Interviewer: What is the target, and where does the binder sit?

Designer: It is TsaE from Actinomycetota, a protein involved in making the tRNA modification threonylcarbamoyladenosine. The site combines an exposed strand, neighbouring loops and a helical stretch with both hydrophobic and acidic residues.

Interviewer: The target sequence is: MKPRSHLVNTTSAAETQALAEAVATVCGPGDLIVLAGEMGAGKTAFAQGFARGLGIDEQVTSPTFTIVREYAGGRLALHHLDMYRLDQLREVLELGVNEMLDEDAVMVVEWGDAVLPALGDQYLEIRLAFGAGDDDRHLELSPRGGPWLARQRVLGDALAVWRTAAPGET

The starting minibinder, 84 residues long, is: RRRRRRRGRSATGSVTVFNFPVDDDGNLEGEAEIIEFGADDEDEAEELAARRERAFERMTEEQQRQYQLEGLRAYAEYRREARR

In silico complex, binder last:
Amino acid sequence: MKPRSHLVNTTSAAETQALAEAVATVCGPGDLIVLAGEMGAGKTAFAQGFARGLGIDEQVTSPTFTIVREYAGGRLALHHLDMYRLDQLREVLELGVNEMLDEDAVMVVEWGDAVLPALGDQYLEIRLAFGAGDDDRHLELSPRGGPWLARQRVLGDALAVWRTAAPGET
Amino acid sequence: RRRRRRRGRSATGSVTVFNFPVDDDGNLEGEAEIIEFGADDEDEAEELAARRERAFERMTEEQQRQYQLEGLRAYAEYRREARR
Repeated sequence: MKPRSHLVNTTSAAETQALAEAVATVCGPGDLIVLAGEMGAGKTAFAQGFARGLGIDEQVTSPTFTIVREYAGGRLALHHLDMYRLDQLREVLELGVNEMLDEDAVMVVEWGDAVLPALGDQYLEIRLAFGAGDDDRHLELSPRGGPWLARQRVLGDALAVWRTAAPGET
Repeated sequence: RRRRRRRGRSATGSVTVFNFPVDDDGNLEGEAEIIEFGADDEDEAEELAARRERAFERMTEEQQRQYQLEGLRAYAEYRREARR
């Protein structure tokens, strides 16, 4: 099965949160979400909607310089990490991110480009970018690895409301 | 060397924050901290996060990198212990 990115658009923070809620419905124990985008592109809104989709009632705050925040109380726990300042691949490899995964949780990692190879090969990569309008965002959701490829159609169905016409895929 | 502390009830909807204390000059000080906030403590968790964010913003980039690296090393050990 060939992996395919899902291209979606939102027009407000609330809509980005709703999209993130939908993504949470296809997540299971031990999943890793890798979240990327410029500051202000909507990563916090995504994380808030994602947590809400897991049934977490606590307000998720933007990544701060707290190292990890763990949120309990939902269908799965949310472990939210920020690795933005780590740019040395060896340092991140030595941390053993895959060993941090918990079968009762889903992990969301915010990262810099240089360390992506250290995060393994089984994750959903989500990149947020600014769109044409002030509140418009483009999101590209790229499944990686067999467990995510097996869910690619279910993920696509969950995202259908926000999907843009992909070249050659309509 | 981690220090665990508890700030209220560990109830449904809790937040656990992993943090590393820093001195006024932005250098790592002491041990990583694991702080639990219950559902009734959301404002206190946000207040703590805001104070730490202001401290982080005053750090140099190298200090920020060390903060994240050492904190995540402590977190990795915590997760290994939790598996046992």

How should we read the results?

Designer: However plausible they look, the structures and binding effects are all computed, not measured. Each mutant is compared with the baseline, the best design so far.

Interviewer: What does Glu42Arg do, in the binder's first helix?

Designer: It is predicted to be beneficial. The glutamate sits near target Glu58, like charge against like, whereas arginine forms a salt bridge with it. Turning repulsion into attraction probably explains the gain, and Arg42 joins the baseline.

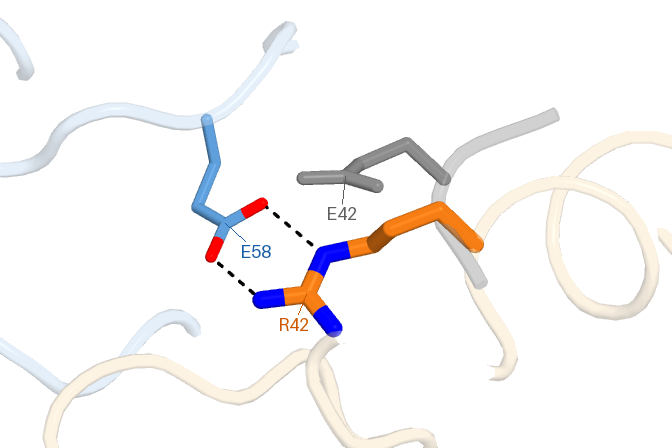
Glu42Arg beside target Glu58, with the old side chain gray, the new one orange and target residues blue. Throughout, dashed lines are the polar contacts of just the one model drawn; the description keeps to bonds found in a majority of the models.

Interviewer: And Phe18Tyr, on the binder's first strand?

Designer: The modelled interaction gets weaker, so phenylalanine stays. Backbone pairing with target Val68 survives, and tyrosine hydrogen-bonds to target Glu70. However, binder Tyr75 loses its own bond to that glutamate, suggesting the tyrosines compete.

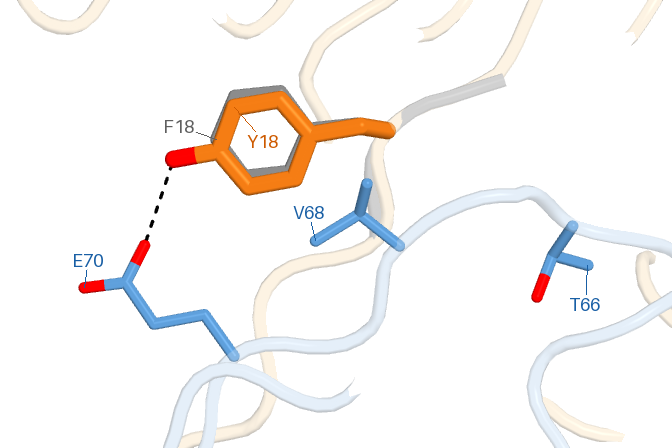
Phe18Tyr with target Thr66, Val68 and Glu70.

Interviewer: What about Val15Leu, on that strand, with Arg42Phe?

Designer: Together they are predicted to be neutral, and neither is kept. Leucine still touches target Tyr71 but trades Glu58 for Arg69. Phenylalanine rests against target Glu58 without the salt bridge. Their separate effects are unknown.

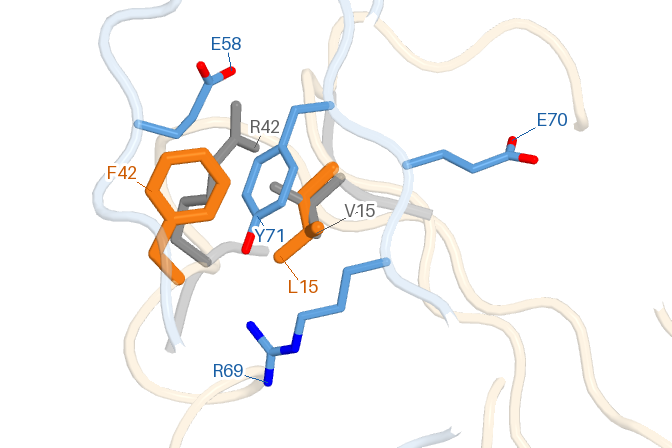
Val15Leu and Arg42Phe near target Glu58, Arg69 and Tyr71.

Interviewer: How do Ala49Glu and Phe56Trp fare in the first helix?

Designer: This mutant is predicted to bind more tightly and becomes the baseline. Alanine hardly reaches the target, while glutamate hydrogen-bonds to its Thr61. The larger ring at 56 stays against target Thr64 and Phe65, exchanging Tyr84 for Arg85. Either swap could be responsible.

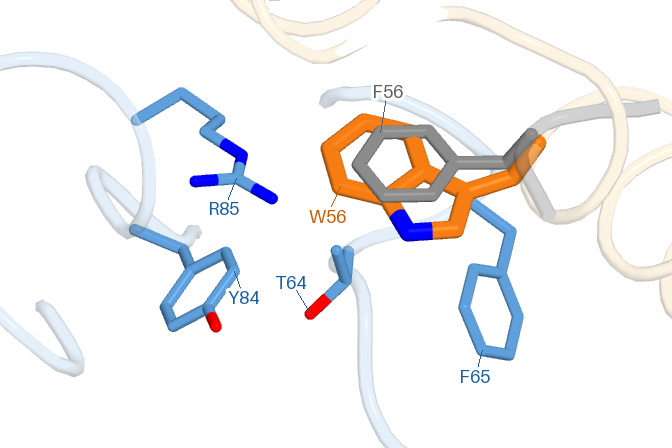
Phe56Trp among target Thr64, Phe65, Tyr84 and Arg85.

Interviewer: What of Gly13Asn in a loop, plus Tyr67Arg in the second helix?

Designer: The pair comes out behind in the prediction and is dropped. Asparagine adds hydrogen bonds to target Asp57. Arginine keeps tyrosine's bond to the backbone of target Phe65 but no longer packs against that residue, a loss that may outweigh the gain.

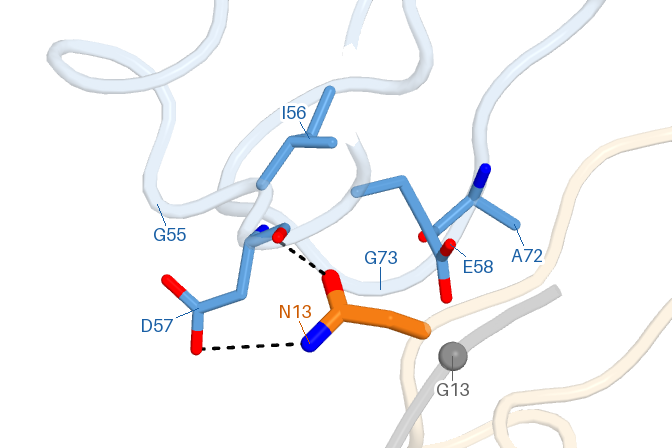
Gly13Asn near target Asp57, Glu58 and Ala72.

Interviewer: And Ser14Leu, on the first strand?

Designer: Predicted binding is essentially unchanged, so the baseline keeps serine. Both residues pair with target Ala72 through the backbone, which is probably why the side chain matters little.

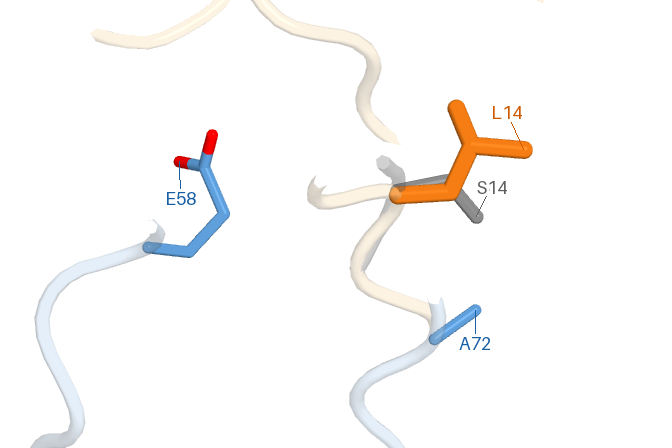
Ser14Leu with target Glu58 and Ala72.

Interviewer: What happens with Gly71Trp, in the second helix?

Designer: It is predicted to be strongly deleterious and is discarded. Tryptophan presses against target Ile67, which glycine only grazes, but binder Phe18 loses its backbone bond to target Val68. The added bulk seems to disturb the strand pairing.

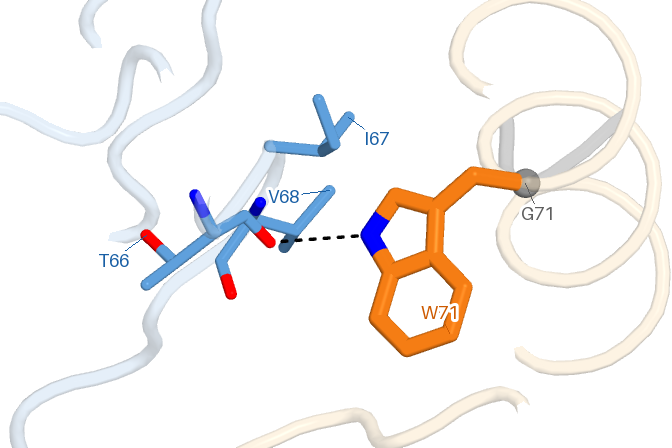
Gly71Trp beside target Thr66, Ile67 and Val68.

Interviewer: How about Arg42Asn, Tyr67Ser and Leu72Tyr, across both helices?

Designer: The modelled interaction gets much weaker, and the baseline stands. The shorter residues at 42 and 67 lose hold of target Glu58, Phe65 and Ile67. Tyr72 adds bonds to the target backbone, but puts a bigger, more polar group where leucine meets target Ile67, Met83 and Leu95. No single swap can be blamed.

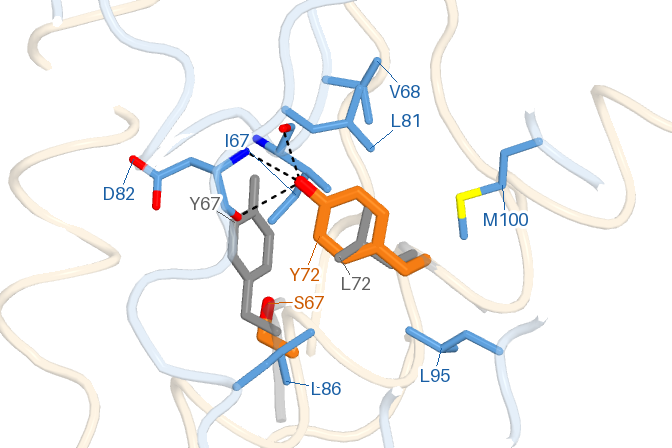
Leu72Tyr and Tyr67Ser with target Ile67, Asp82 and Leu95.

Interviewer: And Trp56Leu with Gln68Arg, in the second helix?

Designer: That mutant is predicted to bind far more weakly and is set aside. Glutamine hydrogen-bonds to the backbone of target Asp82, Tyr84 and Arg85, a network arginine abandons for the backbone of Thr64. Back in the first helix, Leu56 retains only target Phe65. Both losses could matter.

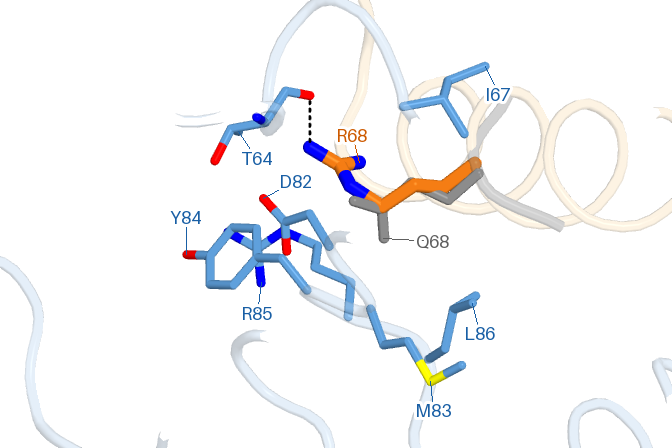
Gln68Arg with target Thr64, Asp82, Tyr84 and Arg85.

Interviewer: What do Trp56Glu and Tyr75Val do?

Designer: They come out far behind in the prediction, so neither stays. Glu56 gains a salt bridge to target Arg85 but offers less packing surface. In the second helix, valine keeps only target Val68, giving up tyrosine's contact with Met100 and its hydrogen bonds to Glu70 and His79.

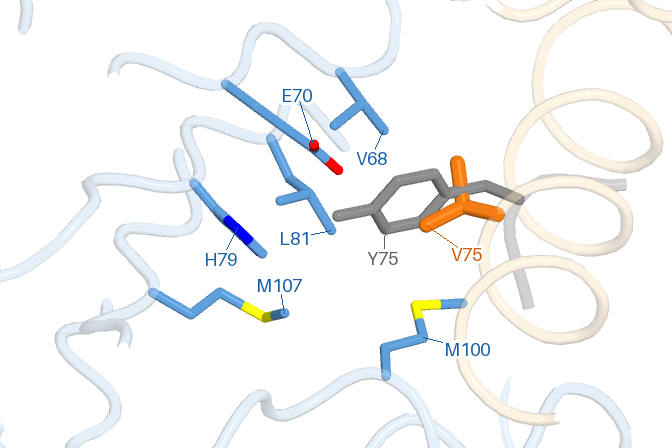
Tyr75Val with target Val68, Glu70, His79 and Met100.

Interviewer: What about Gln68Met, Tyr75Arg and Arg83Phe, all in the second helix?

Designer: The combination is predicted to be highly deleterious and is not kept. Methionine cannot reproduce glutamine's bonds to the target loop, and Phe83 loses arginine's bond to the backbone of target Glu99. Arg75 still engages target Glu70 and His79 but leaves Met100. Lost backbone bonds are a plausible cause.

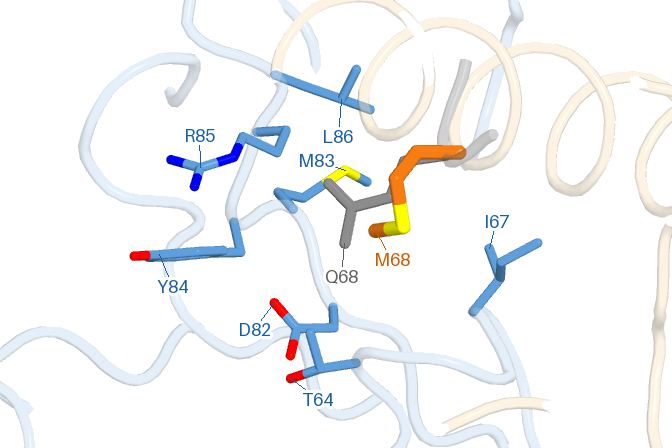
Gln68Met near target Ile67, Asp82 and Leu86.

Interviewer: And Trp56Lys, Arg65Asp and Leu72Tyr, across the two helices?

Designer: Predicted binding is much weaker, leaving the baseline unchanged. Lysine keeps only target Phe65, and position 65 switches its salt bridge from target Glu91 to Arg85. Tyr72 again touches more of the target than leucine does, but it never appears alone, so its own effect is unclear.

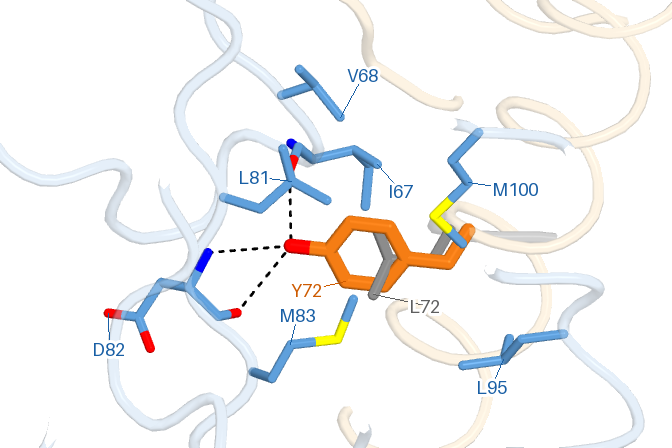
Leu72Tyr among target Ile67, Leu81, Met83 and Leu95.

Interviewer: How do Thr16Ile and Asn19Gly on the strand fare with Glu62Ala in the second helix?

Designer: They fall far behind in the prediction and are dropped. Target Glu70 now pairs with the backbone of binder Val15 instead of position 16, and binder Ser14 loses target Ala72, suggesting the strand slips out of register. Positions 19 and 62 make little or no contact either way.

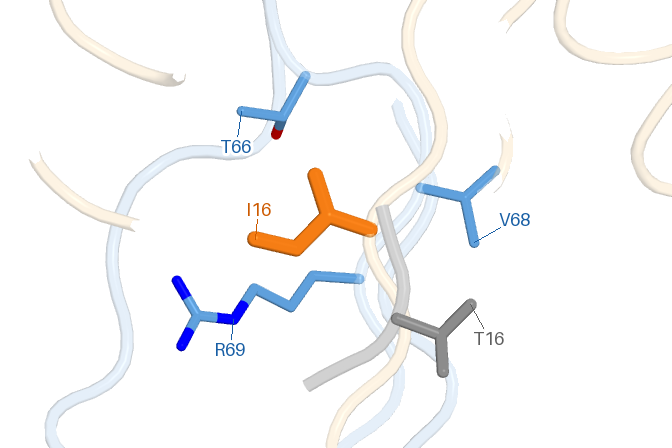
Thr16Ile near target Thr66, Val68 and Arg69, with the old binder laid onto the new pose.

Interviewer: What does Glu61Pro do in the second helix?

Designer: It is predicted to be neutral and is not adopted. Proline still lies against target Arg85 but loses glutamate's salt bridge, so that bridge may contribute little.

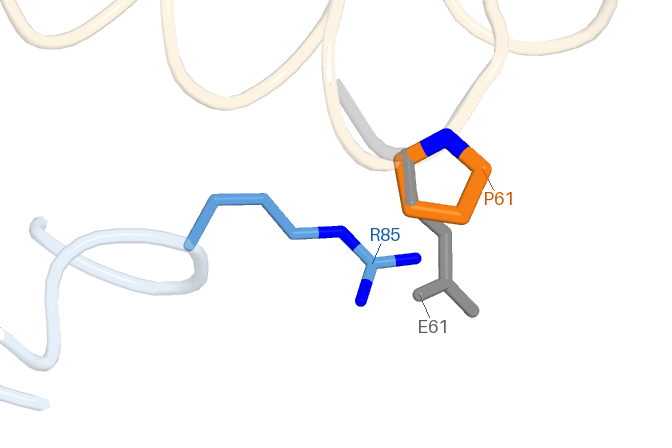
Glu61Pro beside target Arg85.

Interviewer: And Ser14Leu with Ala32Leu in a loop and Arg52Ala in the first helix?

Designer: The modelled interaction gets stronger, and all three enter the baseline. Leu14 adds contact with target Glu58, Leu32 just brushes target Ile67, and Ala52 keeps target Phe65 while losing Thr66. Binder Phe20 also settles against target Ile67. Since Ser14Leu alone is predicted to be neutral, the other swaps or the combination presumably matter, but the contacts give no clear explanation.

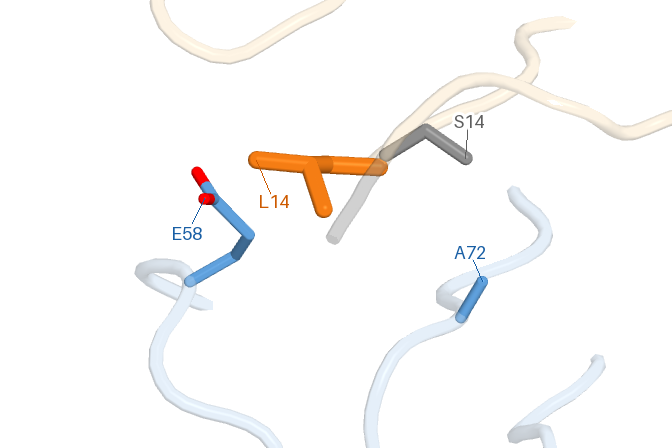
Ser14Leu next to target Glu58 and Ala72.

Interviewer: What about Leu69Met, in the second helix?

Designer: It comes out level in the prediction, so leucine stays. Both residues touch target Glu91 and Leu95, and methionine's extra reach to Leu86 brings no apparent benefit.

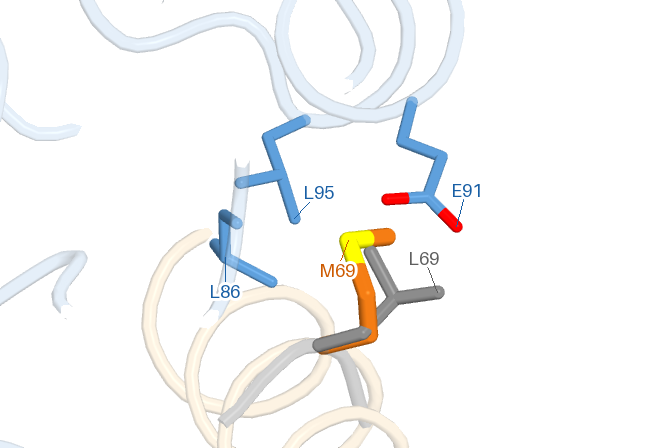
Leu69Met with target Leu86, Glu91 and Leu95.

Interviewer: Which design is best overall?

Designer: The one carrying Ser14Leu, Ala32Leu, Glu42Arg, Ala49Glu, Arg52Ala and Phe56Trp. It is predicted to bind far more tightly than the start, with a confidently modelled interface. Its sequence is: RRRRRRRGRSATGLVTVFNFPVDDDGNLEGELEIIEFGADDRDEAEELEARAERAWERMTEEQQRQYQLEGLRAYAEYRREARR

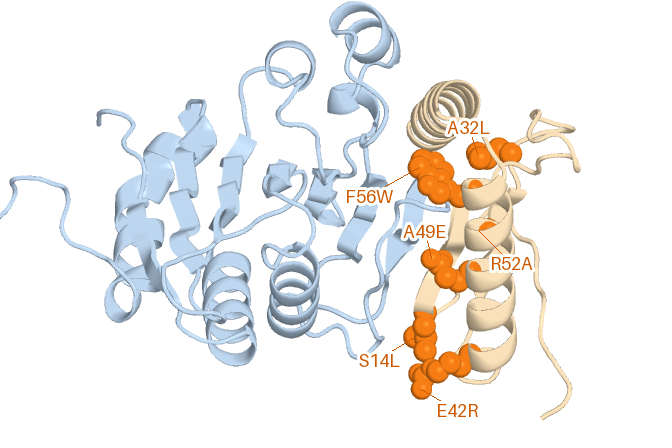
The final complex, with the target pale blue, the binder pale orange and side chains that differ from the start as orange spheres.

Interviewer: So what does this target want from a binder?

Designer: The predictions favor a strand whose positions 14, 16 and 18 pair in register with target Ala72, Glu70 and Val68, with phenylalanine rather than tyrosine at 18. Binder position 42, facing target Glu58, does better with arginine than with glutamate.

The other helical preferences rest mostly on combined swaps and are less certain. They point to a large aromatic at 56 and tyrosine at 67 around target Phe65, glutamine at 68 to bond with the target's loop backbone, leucine at 72 on the hydrophobic patch, and tyrosine at 75 to reach target Glu70 and His79. Binder arginines at 65, 79 and 80 complement the acidic surface, while 14, 61 and 69 tolerate some change.

The predictions argue against bulk at binder position 71, against shrinking the interface aromatics, and against giving up hydrogen bonds to the target backbone for extra side-chain contact.